# Designing an antibody Fv against ThiS

The target is the sulfur carrier protein ThiS from Verrucomicrobiae.

Target sequence: MQVTVNGTPTQFSGTSSTVAALLDFLGLAGKPVVVELNQRALFPRELASTPLAEGDVLELVQITAGG

Starting Fv, numbered sequentially along each chain: VH: EVQLVQSGAEVKKPGSSVKVSCKASGGIFIYYDTSWVRQAPGQGLEWMGGIIPILEIINYAQKFQGRVTITADESTSTAYMELSSLRSEDTAVYYCARGHPMDDPTIPPEVSWGQGTLVTVSS VL: NFMLTQPHSVSESPGKTVTISCTRSSGSIGSSYVYWYQQRPGSAPTTVIYRDSNRPSGVPDRFSGSIDSSSNSASLTISGLKTEDEADYYCQSSEDGKPIWVFGGGTKLTVL

Predicted structure:
Amino acid sequence: MQVTVNGTPTQFSGTSSTVAALLDFLGLAGKPVVVELNQRALFPRELASTPLAEGDVLELVQITAGG
Amino acid sequence: EVQLVQSGAEVKKPGSSVKVSCKASGGIFIYYDTSWVRQAPGQGLEWMGGIIPILEIINYAQKFQGRVTITADESTSTAYMELSSLRSEDTAVYYCARGHPMDDPTIPPEVSWGQGTLVTVSS
Amino acid sequence: NFMLTQPHSVSESPGKTVTISCTRSSGSIGSSYVYWYQQRPGSAPTTVIYRDSNRPSGVPDRFSGSIDSSSNSASLTISGLKTEDEADYYCQSSEDGKPIWVFGGGTKLTVL
Repeated sequence: MQVTVNGTPTQFSGTSSTVAALLDFLGLAGKPVVVELNQRALFPRELASTPLAEGDVLELVQITAGG
Repeated sequence: EVQLVQSGAEVKKPGSSVKVSCKASGGIFIYYDTSWVRQAPGQGLEWMGGIIPILEIINYAQKFQGRVTITADESTSTAYMELSSLRSEDTAVYYCARGHPMDDPTIPPEVSWGQGTLVTVSS
Repeated sequence: NFMLTQPHSVSESPGKTVTISCTRSSGSIGSSYVYWYQQRPGSAPTTVIYRDSNRPSGVPDRFSGSIDSSSNSASLTISGLKTEDEADYYCQSSEDGKPIWVFGGGTKLTVL
């Protein structure tokens, strides 16, 4: 399936179609990254149970720390 | 504009607990770092811990580990700090401070401060 | 993890320039943003510099922040000193990539 990650079209192929699987595919599993799916923020506990659909838009934002 | 309003001053006995609130207005509450900072009379600023709700991150300074609990209620945009087993040395002004941990160029990432809450621990 | 060291006090005359240093003990000063806070007696701190060198709205342009990687320090510079600048000043940074805050010990600025 194809999704958009930080404005870049991304072809995702994995064993599941969840946000957690996409993060693992991108090498971001377990990292402190804020995930917005279609302008809705996801808590870490939601990532494994949130399905992706064709054409979904994700914004991944790292923290800058320190205020 | 972000405003942080803290609960009122408290007088506590040694061995008791205190819970200070910090209500925020402006911005989307779950994205912010809400940190707690205290200042004993005549002393400098001391970081106690902080919470970033969207990341489910809670950190405590080692000095306060085991005595401090930091929570947030997103429905009321309020953070809380509870300090247990109070001693006279815990007499201080307690501040909440709000940082912007995201790299978002559309929002100025200033740190905002609450007005402070005086906690007096007296025997 | 690291300490931020500030001078205990500095003083200077009205109209002059003062610089307050903030030296990081280990790791690079450039690894995390530095913030500067002003605290007048009896008041909460207010932010005068964020993310190394930026001024919040309402902070005069005579306040500036800088980073010096060669001395592993940050600096707050206040030009055109006014008596109202008399306050305590704190630098603050964080552990690299973590929302764990570290404050400097504070500097009392006296305007004579």

All structures and outcomes here are computed, not measured, and real binding may differ.

## Light CDR3 and the other binding loops

The starting design is the first running best, and with no reliable placement on the target, its contacts are unknown. What does light G97->N do in CDR3?

Prediction: Binding is essentially unchanged, so the change is not kept. The asparagine only grazes target A65, probably too little contact to matter.

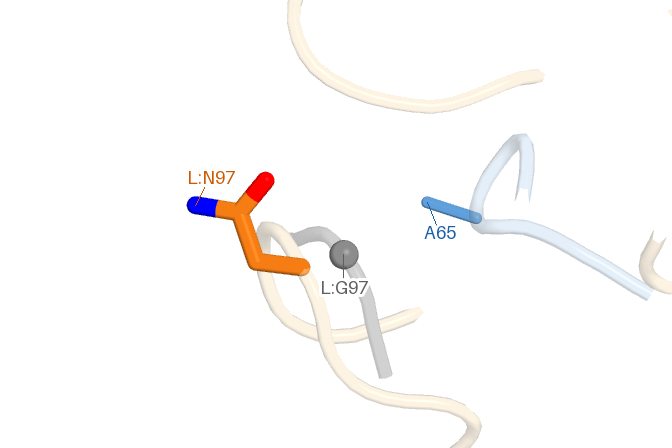
Light G97->N is shown near target A65, with the old side chain gray, the new one orange and target residues blue. Dashes in these pictures mark polar contacts in a single prediction; the description keeps to bonds found in a majority of the models.

What happens with heavy I30->M + heavy E56->V + light W101->N, which removes a negative charge and a large aromatic ring?

Prediction: Binding is reduced, and the starting design stays. The variant has no dependable pose, so contacts cannot show which change is responsible.

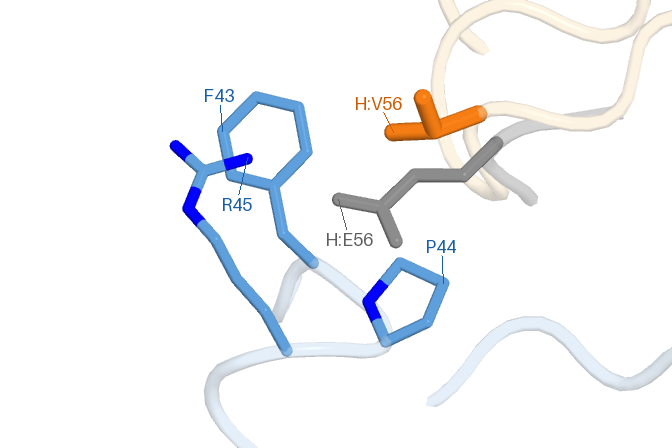
Heavy E56->V is shown with target F43, P44 and R45.

How does heavy I54->W + light R51->L + light S94->N fare, adding bulk and removing a positive charge?

Prediction: This variant also has reduced binding. Its position on the target is uncertain, leaving the loss unexplained.

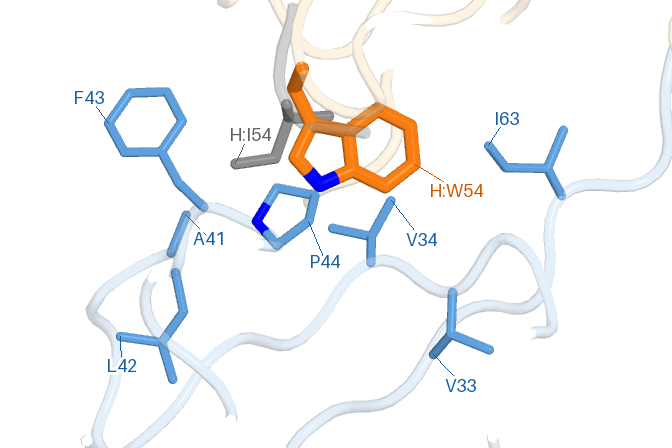
Heavy I54->W appears with target residues including V34, F43 and I63.

## Heavy CDR3 and CDR2

Proline restricts a loop's shape, aspartate carries charge, and tyrosine can form hydrogen bonds. What follows from heavy P101->S + heavy D103->N + light Y35->L?

Prediction: Together these changes reduce binding. No clear pose emerges to say which of those properties matters.

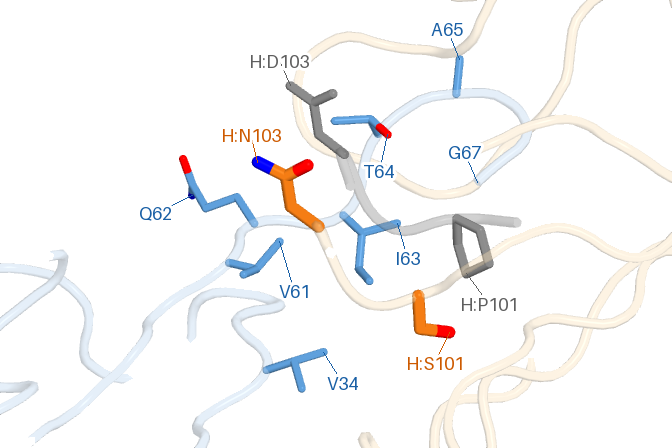
Heavy P101->S + heavy D103->N is shown with target residues including V34, V61 and I63.

What if heavy M102->Y alone swaps a flexible side chain for an aromatic one?

Prediction: Binding is about the same, and methionine stays. The placement remains unresolved, so this says little about what the position prefers.

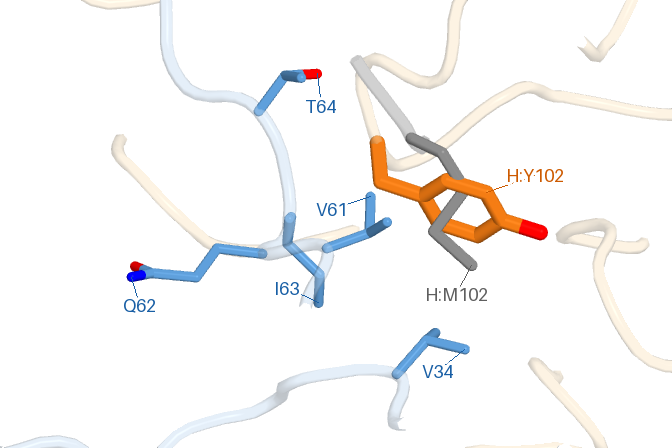
Heavy M102->Y is drawn with target V34 and V61 through T64.

How does CDR2 respond when heavy I54->R + heavy L55->F + heavy I57->L brings in a charge and a ring?

Prediction: The result is reduced binding. Arginine could be costly to bury, but without a trustworthy pose that is only a guess.

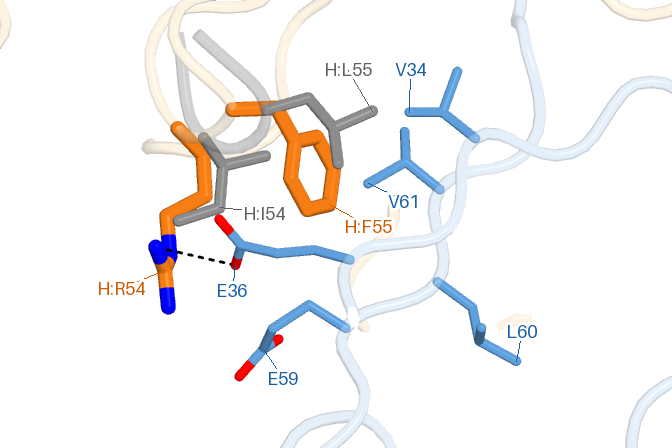
Heavy I54->R + heavy L55->F is shown near target V34, E36 and V61, with the old binder laid onto the new pose.

What about changing CDR3 in both chains, with heavy G99->E + heavy P101->I + light W101->M?

Prediction: Binding is roughly unchanged, and none of these is carried forward. With the complex still poorly defined, the changes could be neutral or could offset one another.

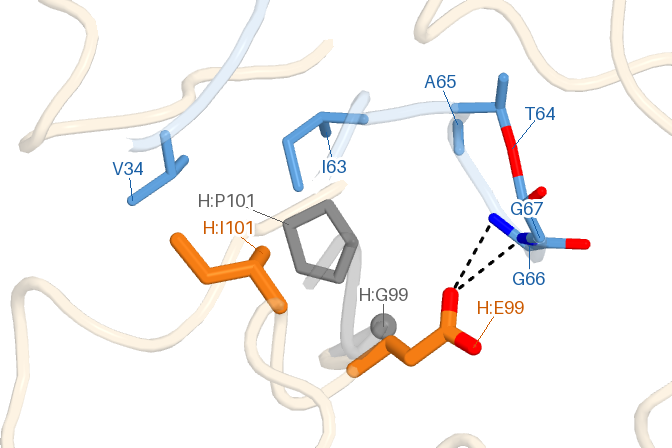
Heavy G99->E + heavy P101->I is shown with target V34 and I63 through G67, with the old binder laid onto the new pose.

What does heavy L55->F do on its own, without the neighboring changes?

Prediction: It reduces binding. There are no reliable contacts to explain why, but both side chains are hydrophobic, so the ring's size or shape may be the problem.

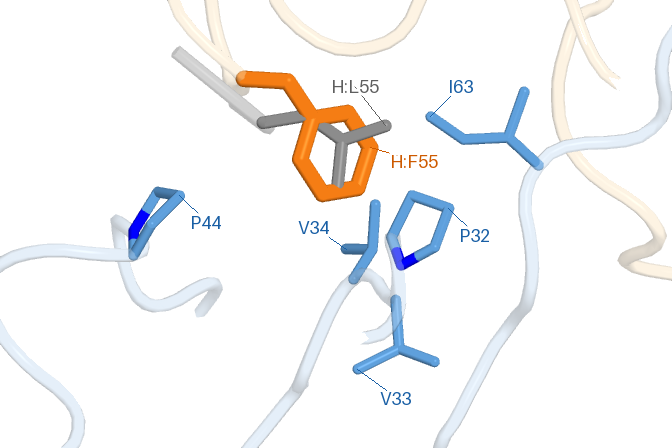
Heavy L55->F appears with target P32, V33, V34, P44 and I63.

## The CDR3 loops

Still on the starting design, what comes of enlarging three residues through light Q92->F + light S94->T + light G97->A?

Prediction: Binding is reduced. The Fv finds no settled position, and the cause cannot be traced to any one change.

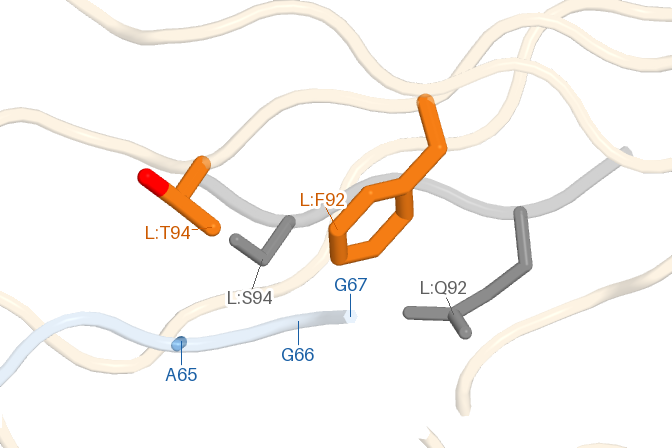
Light Q92->F + light S94->T is shown with target A65, G66 and G67.

What is the effect of heavy G99->K + heavy P101->I + light S94->Y, which introduces a positive charge, a branched side chain and a ring?

Prediction: Binding is greatly improved, and this variant becomes the running best. The Fv now has a defined pose, with heavy I101 resting against target I63 and light Y94 against target G66. Heavy K99 makes no consistent contact in this structure.

Isoleucine plausibly suits the hydrophobic target I63, while a flat ring can lie close to a glycine backbone. No single change earns the credit, however: heavy P101->I brings no gain in the earlier variant with different partners.

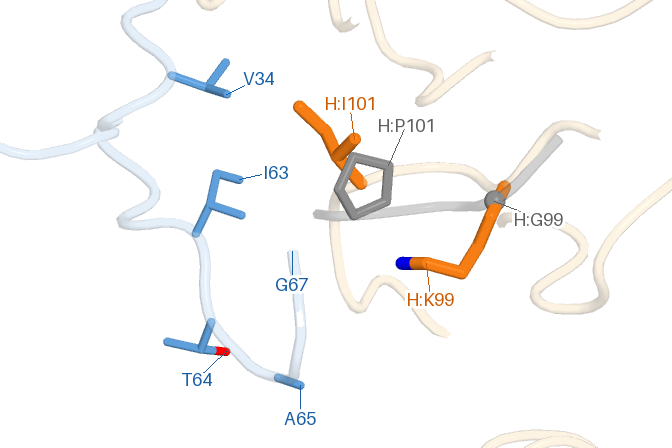
Heavy G99->K + heavy P101->I is drawn with target V34, I63, T64, A65 and G67.

## Target F43 to R45 and the C-terminal tail

In the running best, heavy E56 lies against target F43, P44 and R45 and forms a salt bridge with that arginine. What does heavy E56->D do?

Prediction: Binding is reduced, so glutamate stays. Aspartate keeps the salt bridge and the contact with target P44, but loses the packing against target F43 and R45. It has the same charge and is one carbon shorter, which suggests that reach matters here.

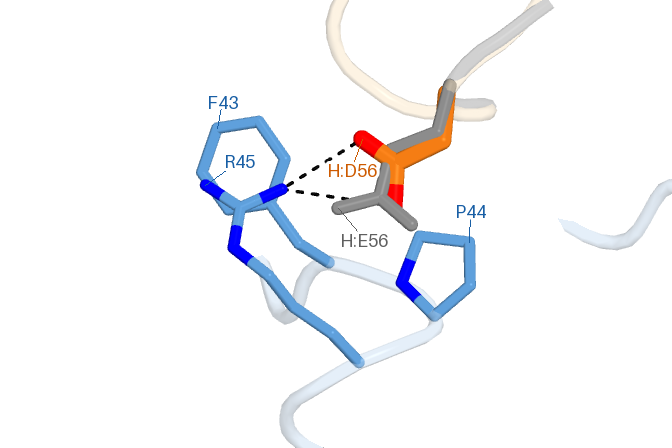
Heavy E56->D is shown beside target F43, P44 and R45.

Light P99, in CDR3, only brushes target G66. How does light P99->F fare?

Prediction: Improved binding makes this the running best. The phenylalanine sits against target P32, I63 and A65. Its ring probably covers a nonpolar patch that proline cannot reach, and because it is the only change, the gain belongs to this position.

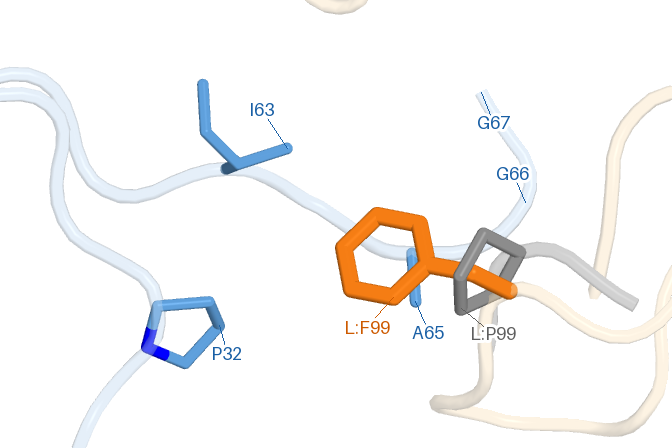
Light P99->F appears with target P32, I63 and A65 through G67.

Heavy E56 now adds a hydrogen bond to the backbone of target R45. Heavy K99 touches target G67 and hydrogen bonds to its backbone, while light R51 just reaches the same residue. What happens with heavy E56->F + heavy K99->R + light R51->K?

Prediction: Binding is sharply reduced, and the variant is dropped. Heavy F56 only skims target F43 and P44, with no salt bridge or hydrogen bond. Heavy R99 shifts to target G66 and loses the hydrogen bond, while light K51 lies against target G67.

Contacts also appear between heavy L55 and target V34, light Y94 and target A65, and light F99 and target T64. The lost polar bonds likely outweigh this extra packing.

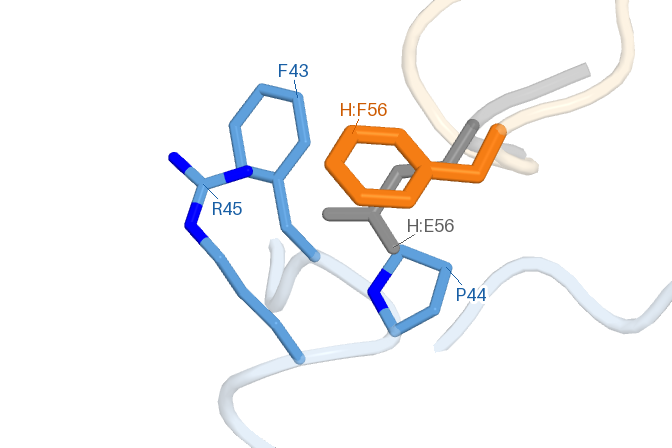
Heavy E56->F is drawn with target F43, P44 and R45.

Heavy I30 leans on target F43, heavy E56 engages target F43 through R45, and light Y94 covers target G66. What does heavy I30->L + heavy E56->S + light Y94->H do?

Prediction: Binding is greatly reduced, and the running best stands. The Fv no longer has a reliable pose. Serine lacks the length and charge of glutamate, a plausible cause, though the other changes may contribute.

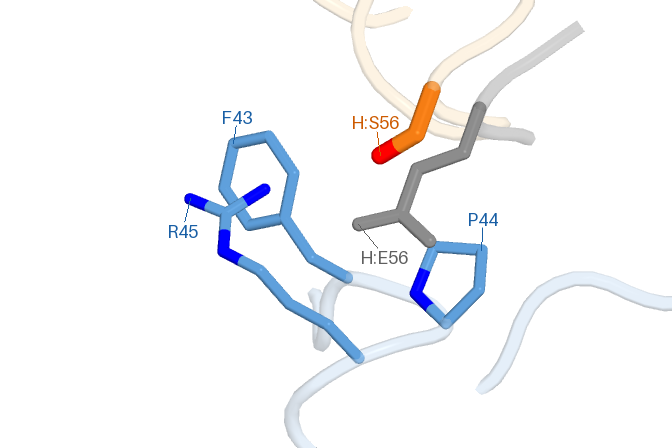
Heavy E56->S is shown with target F43, P44 and R45.

## The tail and the surface around target V34

Heavy T34 and light S32 sit in their chains' CDR1 loops and heavy T106 in CDR3, and none touches the target consistently. What follows from heavy T34->Y + heavy T106->D + light S32->N?

Prediction: Binding is improved, and all three changes join the running best. Light N32 now meets target G66, while heavy Y34 and heavy D106 still make no lasting contact. Elsewhere, heavy Y31 gains packing against target A41, and heavy L55 against target V34.

The longer asparagine may help enclose the tail, or the heavy changes may adjust the loops indirectly. This variant cannot separate those explanations.

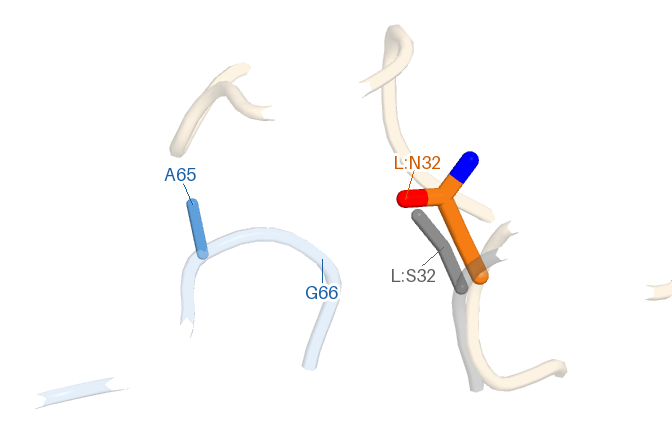
Light S32->N appears beside target A65 and G66.

Heavy I54 nestles against target V34 and F43, light G97 grazes target A65, and light K98 shares a backbone-to-backbone hydrogen bond with target G66. How does heavy I54->A + light G97->A + light K98->V fare?

Prediction: A large reduction in binding leaves the running best in place. Heavy A54 makes only faint contact with target F43 and P44. Light A97 still grazes target A65, and light V98 rests against that residue without the hydrogen bond to target G66.

Light Y33 gains packing against target G66, but light N32 and light Y94 lose theirs, and heavy Y31 leaves target A41. Alanine probably underfills the hydrophobic patch, and the light changes may disturb the loop holding the tail.

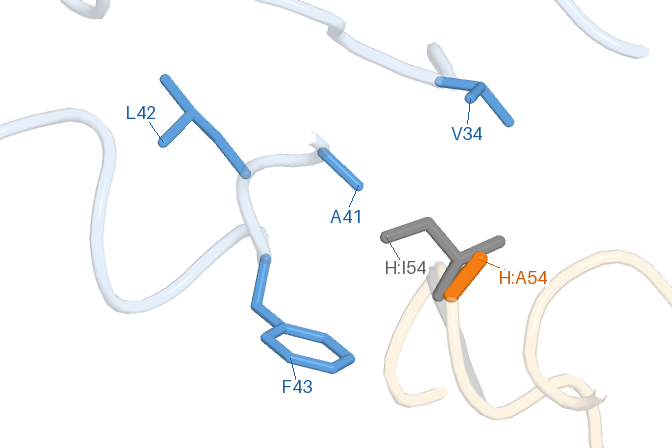
Heavy I54->A is shown with target V34, A41, L42 and F43.

## The whole interface

The overall best design carries heavy T34->Y + heavy G99->K + heavy P101->I + heavy T106->D + light S32->N + light S94->Y + light P99->F. Its predicted binding is greatly improved over the start, and its interface is modelled with confidence.

Final sequence: VH: EVQLVQSGAEVKKPGSSVKVSCKASGGIFIYYDYSWVRQAPGQGLEWMGGIIPILEIINYAQKFQGRVTITADESTSTAYMELSSLRSEDTAVYYCARKHIMDDPDIPPEVSWGQGTLVTVSS VL: NFMLTQPHSVSESPGKTVTISCTRSSGSIGSNYVYWYQQRPGSAPTTVIYRDSNRPSGVPDRFSGSIDSSSNSASLTISGLKTEDEADYYCQSYEDGKFIWVFGGGTKLTVL

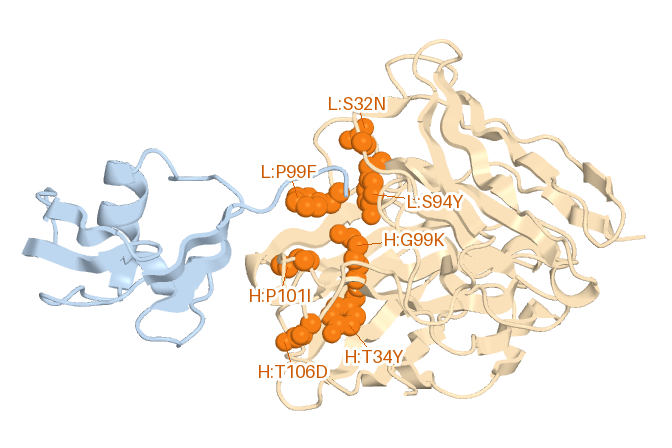
The final complex shows the target in pale blue and the binder in pale orange, with side chains that differ from the start as orange spheres.

The predictions favor a binder that covers the hydrophobic surface of ThiS with well-fitted nonpolar side chains. Heavy I30 and I54 meet target F43, heavy I54, L55 and M102 gather around target V34, and heavy I101 and light F99 cover target I63. Heavy Y31 adds packing and a hydrogen bond to target E36. Beside this surface, the favored residue at heavy position 56 is glutamate, which offers both reach and a negative charge for target R45.

At the glycine tail, the predictions favor aromatic rings and hydrogen bonds to the backbone. Light Y94 and N32 lie against target G66, and the backbones of light Y33 and K98 bond to it. Heavy K99, light Y35 and light R51 form hydrogen bonds with target G67.

The predictions argue against shortening heavy E56 and, at least in the starting design, against phenylalanine at heavy position 55. Less directly, because the evidence comes from combined changes, they also disfavor removing the charge at heavy position 56, replacing heavy I54 with something tiny, bulky or charged, and giving up hydrogen bonds to the tail.